Mutating a nanobody against the molybdopterin synthase sulfur carrier subunit

This site on the bacterial molybdopterin synthase sulfur carrier subunit asks a binder to handle several kinds of chemistry at once. A helix displays both acidic and basic side chains around a methionine, while a neighboring strand offers backbone hydrogen bonds and alternates nonpolar with charged residues. The problem is to cover the greasy parts without stranding a charge away from water or a partner.

Target sequence: MKITVRLFASYREIVGQTRLDVEVPEGATAGDLLRMFVERYPRLGDLAGGTLLAVNRDYAGAETQLRESDEVAFVPPVSGGAGG

Starting nanobody: EVQLVESGGGVVQPGGSLRLSCAASGFTFRLYDMYWYRQAAGIERELIASITSGGKTNYVDSVKGRFTISRDNSENTMYLQMNSLRAEDTGLYYCARRDPPIYDTDGEPLPEIWYWGQGTLVTVSS

In silico complex, binder last:
Amino acid sequence: MKITVRLFASYREIVGQTRLDVEVPEGATAGDLLRMFVERYPRLGDLAGGTLLAVNRDYAGAETQLRESDEVAFVPPVSGGAGG
Amino acid sequence: EVQLVESGGGVVQPGGSLRLSCAASGFTFRLYDMYWYRQAAGIERELIASITSGGKTNYVDSVKGRFTISRDNSENTMYLQMNSLRAEDTGLYYCARRDPPIYDTDGEPLPEIWYWGQGTLVTVSS
């Protein structure tokens, strides 16, 4: 199934895109999508633990099942992640 | 990091059987489609079988009915059961994973990324 992913701030900088359409397995959850994304873009790993997930503009748990054409946003941790 | 390790290759007579394994690590195995490729000496690597994350299988005609691909998501392992082996099946067998298709904001596909094992050699000879 095809999911739209919206990327902001550090996510956008690491991935180089503001928006992507991604093919995922039927029955995938919002947490599965984030996991697949981090596996593709390992530099996101430092952010993933604090990431909030939104599905169609509503905050959602990692267990939320996705459906065709859902829009998922990865909302990064509060500014000031790892001190750098 | 993604690691794919094939095993089970060897020397077998025509008509024999072998079972190949691909042990996967460094990624969430159940979420990805998996592939077997083979490469005979002097030719390009060819796809022979695939299995989706959900377990749906596909085969090229030359192996259909003789080879069976399977996966065990609890063991992070993919298998290839090869029966009725022929001399033409001789080659280096690779386990592979492809990243799911991704499209940018213009609808253009991003480059395909493939991950490969080292291969396991299958020799079918008398």

Nothing here has been assayed, and all structures and effects on binding are a model's predictions.

At the start, the binder's CDR1 lies on the helix, against target D32, R35, M36 and E39. Its CDR3 pairs backbone to backbone with target D21 and E23, and sets binder I102 against target L20, V22 and R40. Each candidate is made from the parent, the best design so far.

The first candidate is G26K, at a CDR1 glycine with no lasting contact with the target. Computed binding is about the same, and the mutation is not kept. The lysine finds no steady partner either, which probably explains why the added charge matters so little.

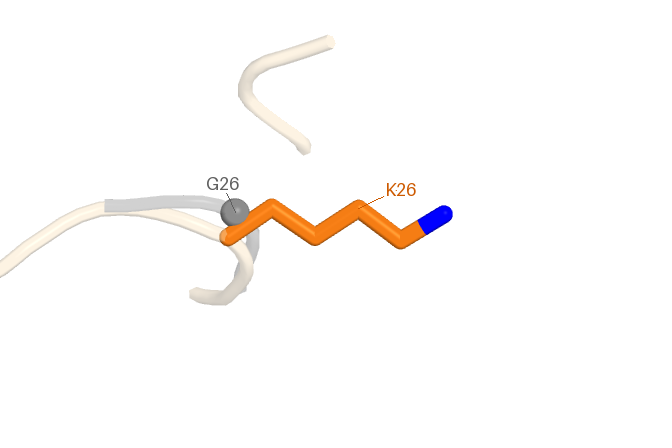
G26K, with the old residue in gray and the new in orange; target residues are blue in close-ups, but none is near enough to be drawn here. Here and below, any dashes link polar atoms that lie close in one sampled model; the text goes by what most predictions agree on, which may be fewer bonds.

G26K + G54S + Y103F changes two glycines that lack steady target contacts, along with a CDR3 tyrosine that rests on target D21 and pairs with its backbone. This candidate ranks worse and is dropped. Binder F103 keeps the backbone bond but loses the packing, K26 and S54 engage nothing, and the backbone of binder P111 gains a hydrogen bond to target R40. The lost packing could matter, as could restricting the flexible glycine at 54, but these effects are not separated.

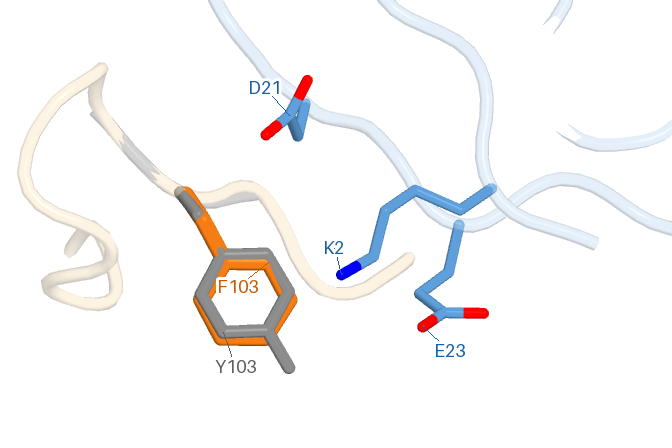
Y103F with target K2, D21 and E23.

In F27D + T57I, the CDR1 phenylalanine being replaced only grazes target E39, and the CDR2 threonine has no regular contact. Predicted affinity hardly moves, so the parent stays. Binder D27 brushes target R35, and I57 remains unengaged. Target E39 gains packing from binder V2 and T28 and a salt bridge from binder R97, but loses its bond to the T28 backbone. Binder S53 also leaves target P25, and binder D99 loses its salt bridge to target R40. The gains and losses may roughly cancel.

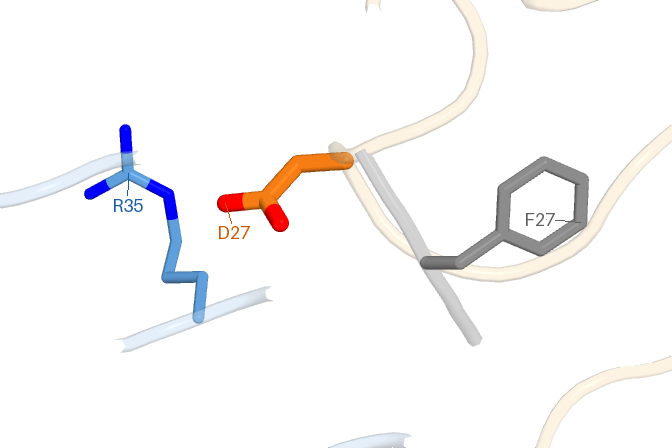
F27D beside target R35, with the old binder laid onto the new pose.

P100A + P101N replaces adjacent CDR3 prolines. The first lies against target M36, and the second rests on target E23 and pairs with its backbone. The ranking is essentially unchanged, and neither mutation is retained. Binder A100 only skims target V22, E23 and M36, while N101 preserves the proline's contacts and adds a hydrogen bond to E23. Binder Y103 also engages E23 and binder L110 meets target R40, but binder T28 comes off target R35. Looser packing at positions 28 and 100 may offset the additions.

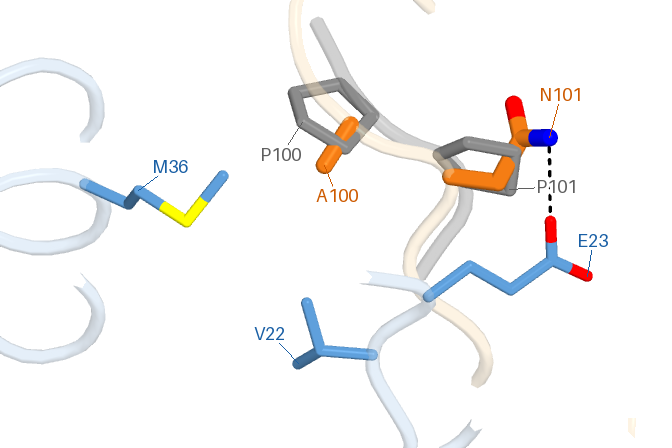
P100A + P101N with target V22, E23 and M36.

L31F + Y32N alters the CDR1 pair covering target M36, where the leucine also touches target D32 and the tyrosine hydrogen-bonds to target E39. Predicted binding is far weaker, and the parent stands. The model cannot place this binder reliably, so there are no new contacts to read. A bulky ring at 31 and a short polar group at 32 plausibly make a poor cover for methionine, though either mutation could be responsible.

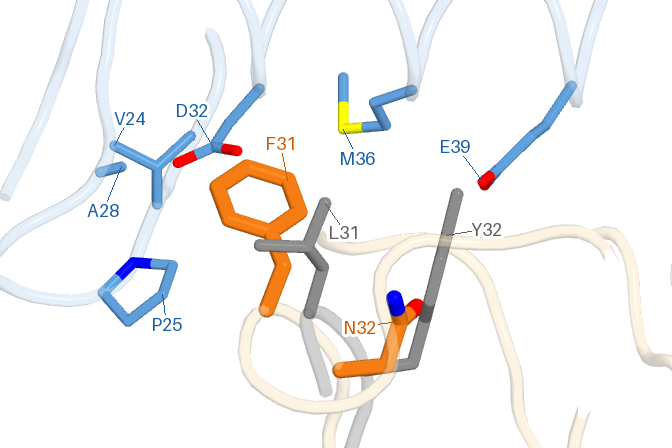
L31F + Y32N with target residues including P25, D32, M36 and E39.

Next is S53F + I113W. The CDR2 serine sits against target P25, and the CDR3 isoleucine just reaches target R40. Computed binding goes down, and the pair is discarded. Binder F53 spreads over target V24 and P25, but W113 holds no contact and binder Y32 lifts off target M36. Although binder D99, P100 and P111 gain contacts with target R40, these may not repay the poorer coverage of the methionine.

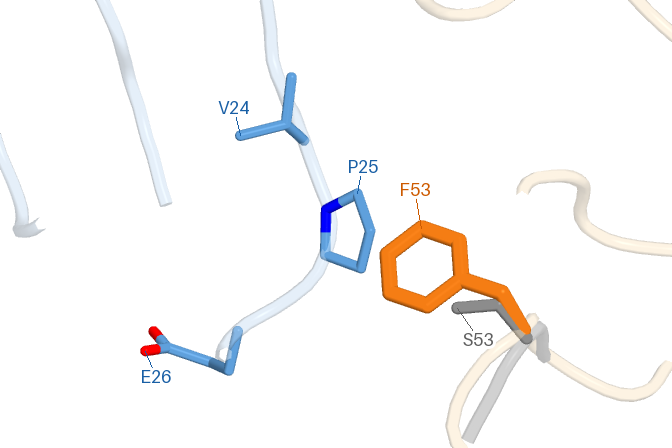
S53F with target V24, P25 and E26.

I102A + Y103V + L110W changes the isoleucine nestled among target L20, V22 and R40, the tyrosine paired with target D21, and a leucine at the fringe of target L20, R40 and Y41. The candidate ranks far worse and is set aside. No trustworthy pose emerges. Alanine probably gives up nonpolar packing and tryptophan may crowd the loop, but the individual costs are unknown.

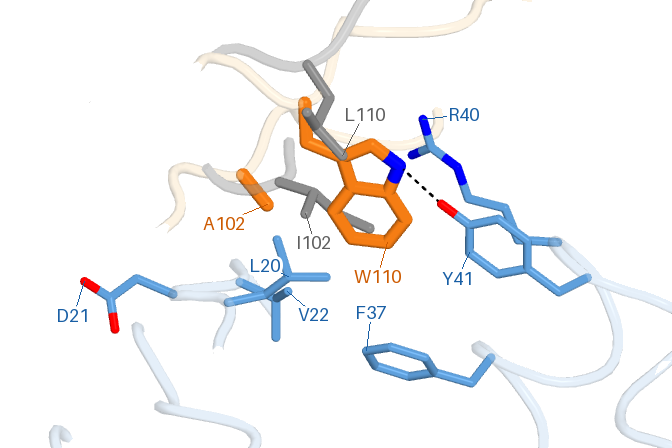
I102A + L110W with target residues including L20, V22, R40 and Y41.

F27D + P101N revisits the phenylalanine that grazes target E39 and the proline on target E23. Predicted affinity is higher, and this becomes the parent. Binder D27 forms a salt bridge with target R35, while N101 adds a hydrogen bond to E23 and retains the backbone pairing. Binder V2 and T28 settle against target E39, and binder L31 replaces S53 on target P25. The T28 backbone bond to E39 is lost, as is the bridge from binder D99 to target R40. Giving charged target residues complementary partners likely helps, although both mutations have appeared in neutral candidates and neither can take the credit alone.

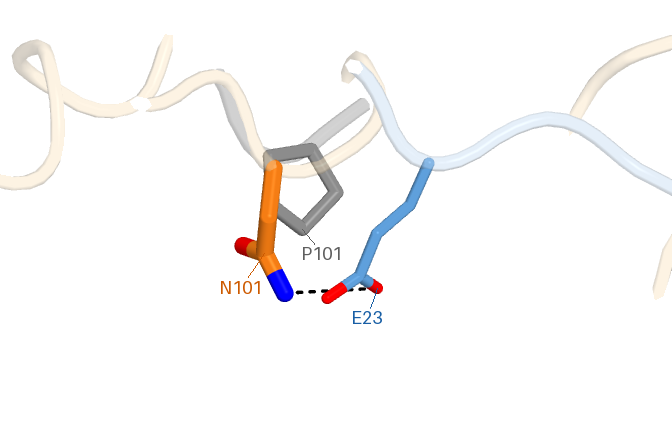
P101N beside target E23.

In the new parent, binder R97 forms a salt bridge with target E39 and binder I113 leans on target R40. R97K + I113L, a conservative swap at each, is predicted to diminish binding sharply and is not kept. Both interactions survive, and others appear, including the bridge from binder D99 to target R40. The contacts do not explain this loss.

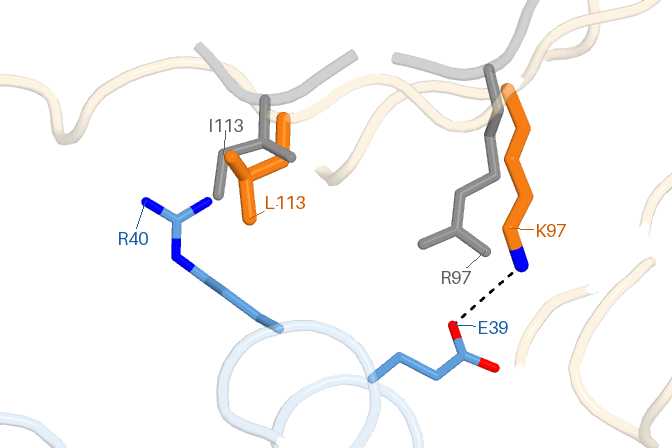
R97K + I113L with target E39 and R40.

I102V + Y103H + L110W returns to the isoleucine on target L20, V22 and R40 and the leucine loosely beside target L20, R40 and Y41. The tyrosine in this parent pairs with target D21 and rests on target E23. Computed binding goes down steeply, leaving the parent in place. The binder again has no dependable pose, even with a milder trim at 102. That casts suspicion on the shared L110W, though both candidates also shorten I102 and replace Y103.

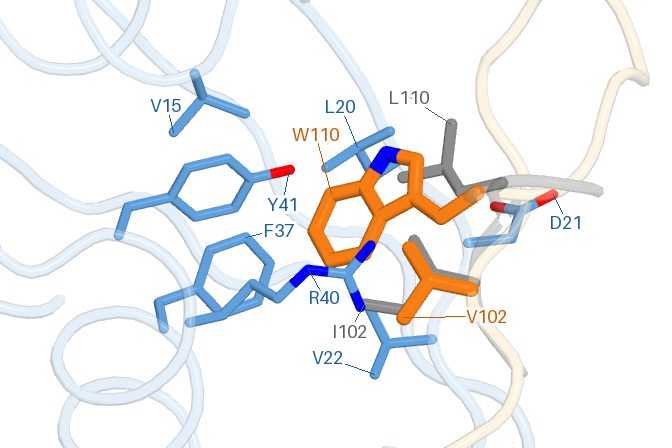
I102V + L110W with target residues including L20, V22, F37, R40 and Y41.

Y103F alone removes the hydroxyl from the tyrosine that lies on target E23 and pairs with target D21. Predicted binding holds about level, and tyrosine stays. Phenylalanine keeps the backbone bond and loses the E23 packing, suggesting that neither the hydroxyl nor that packing contributes much in this parent.

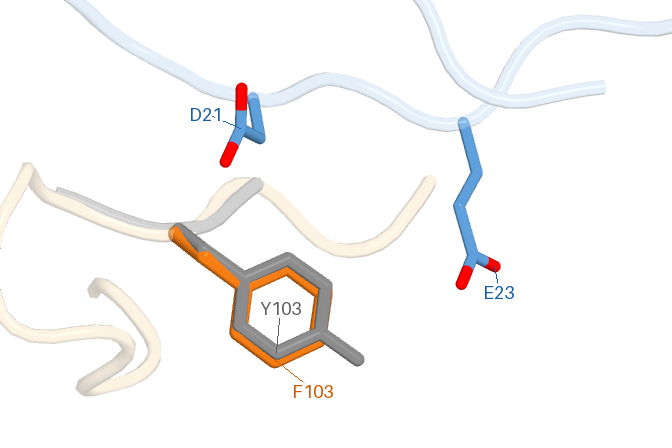
Y103F with target D21 and E23.

L110K puts a charge in place of the leucine that lightly touches target L20, R40 and Y41. Predicted affinity is much lower, so leucine is retained. Lysine has the same faint contacts, while binder T105 trades packing on target R19 for hydrogen bonds to target Q17 and the R19 backbone. A positive charge is probably costly beside an arginine and a largely nonpolar patch, even when direct contact is slight.

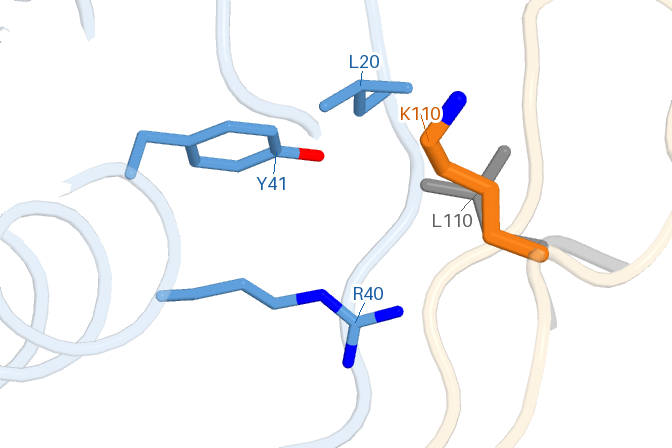
L110K with target L20, R40 and Y41.

Y115K introduces lysine at a CDR3 tyrosine on the margin of target E39 and R40. It ranks about even with the parent and is not adopted. The lysine only brushes E39, and binder S53 regains target P25. This position may be exposed enough for water to accommodate the charge.

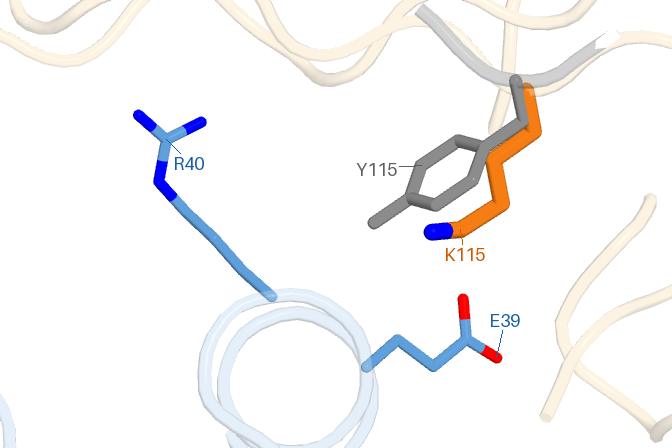
Y115K with target E39 and R40.

P111W replaces a CDR3 proline whose backbone hydrogen-bonds to target R40. Predicted binding is much weaker, and proline stays. The model finds no convincing placement for the binder. Tryptophan has the same backbone carbonyl, so the likelier cause is lost loop rigidity or too much bulk.

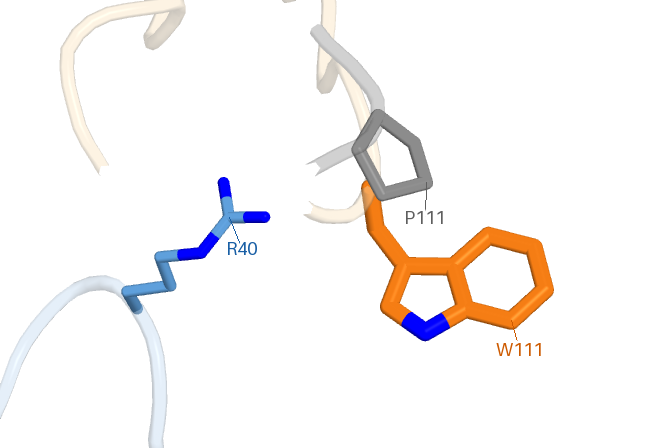
P111W beside target R40.

P100A shrinks the proline that now rests against target E23 and M36. The mutation is predicted to boost binding and joins the parent. Alanine makes only glancing contact with target V22, E23, M36 and R40, and binder Y32 loses its hydrogen bond to target E39, so the contacts do not account for the gain. The loop may settle more easily without the proline ring. Any such benefit seems to depend on context, since P100A + P101N is neutral with F27 present.

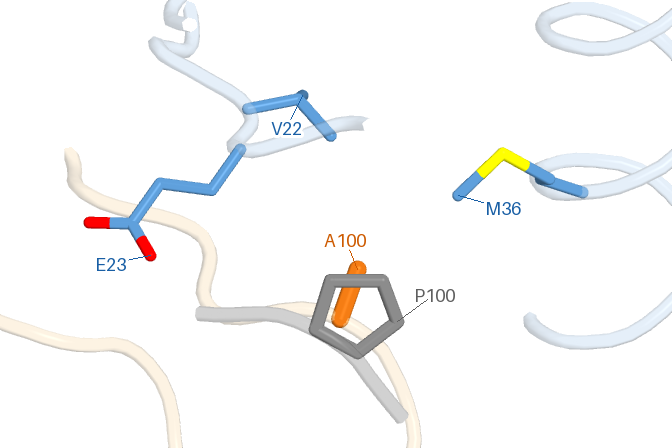
P100A with target V22, E23 and M36.

D27F + Y103I changes an aspartate that, in this parent, only skirts target R35, and a tyrosine that pairs with target D21 while touching and hydrogen-bonding to target E23. The candidate ranks far worse and is dropped. Binder I103 keeps the backbone pairing and lies against D21 and E23, but neither it nor binder N101 retains the side-chain hydrogen bond to E23. Binder F27 grazes target E39, which loses its salt bridge to binder R97 while regaining hydrogen bonds from binder T28 and Y32. The disrupted polar contacts may be the cost, with each mutation's share unresolved.

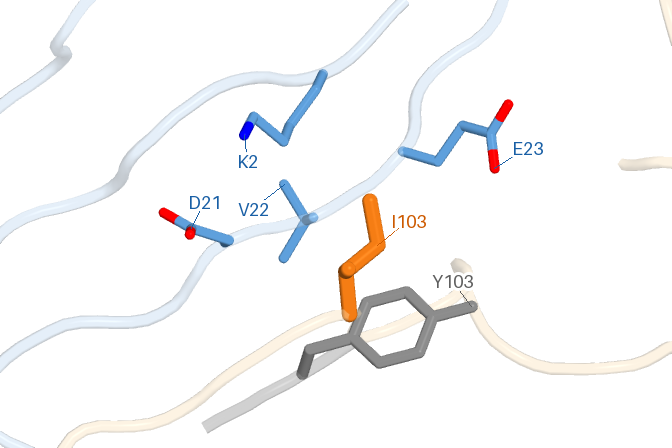
Y103I with target K2, D21, V22 and E23.

G26K + T57I + E112Q changes a residue in each CDR, none in steady contact with the target. Computed binding goes up, and all three are carried forward. Binder K26 now lies against target E39, and binder Y32 recovers its hydrogen bond to that glutamate, while I57 and Q112 remain unengaged. A more positive binder may suit the area around E39. However, G26K alone is neutral in the starting design, and indirect effects from the other mutations cannot be excluded.

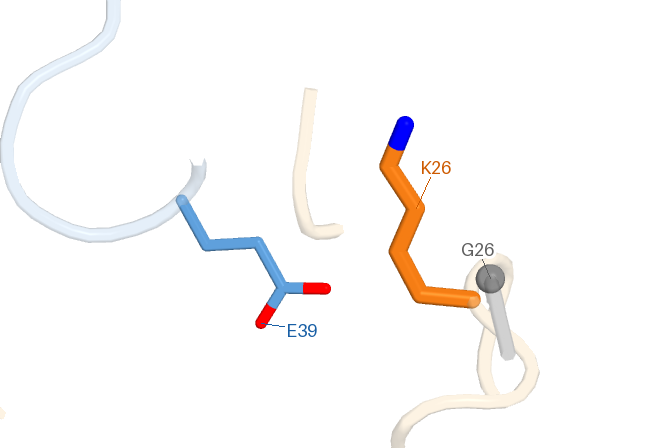
G26K beside target E39.

This candidate is the best overall. It carries G26K + F27D + T57I + P100A + P101N + E112Q, ranks far better than the start, and has a confidently predicted interface.

Final nanobody: EVQLVESGGGVVQPGGSLRLSCAASKDTFRLYDMYWYRQAAGIERELIASITSGGKINYVDSVKGRFTISRDNSENTMYLQMNSLRAEDTGLYYCARRDANIYDTDGEPLPQIWYWGQGTLVTVSS

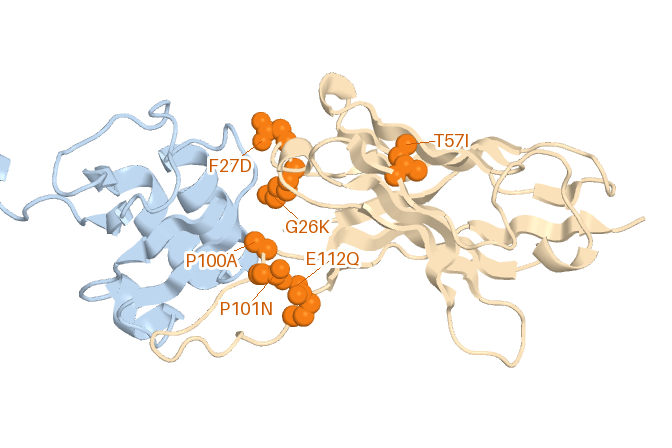
The final complex, with the target in pale blue, the binder in pale orange and side chains that differ from the start as orange spheres.

Along the target helix, the predictions favor a nonpolar center ringed by matched charges. Binder L31 and Y32 cover target M36. Around them, binder D27 pairs with target R35, binder R30 with target D32, binder R97 with target E39, and binder D99 with target R40. Target E39 also takes hydrogen bonds from binder T28 and Y32 and packing from binder V2 and K26.

Along the strand, they favor backbone pairing from binder positions 101 and 103 to target E23 and D21. The preferred loop has a small residue at 100, a hydrogen-bonding amide at 101, isoleucine at 102 against target L20 and V22, and tyrosine at 103, where phenylalanine is tolerated in one parent. Leucine at 110 and proline at 111 complete the surface facing target L20 and R40.

The clearest things to avoid in the binder are lysine at 110 and tryptophan at 111, each of which sharply lowers predicted affinity by itself. From combined mutations only, the predictions also disfavor L31F + Y32N, shrinking 102 while altering 103 and enlarging 110, large aromatics at 53 and 113, D27F + Y103I, and even the conservative R97K + I113L.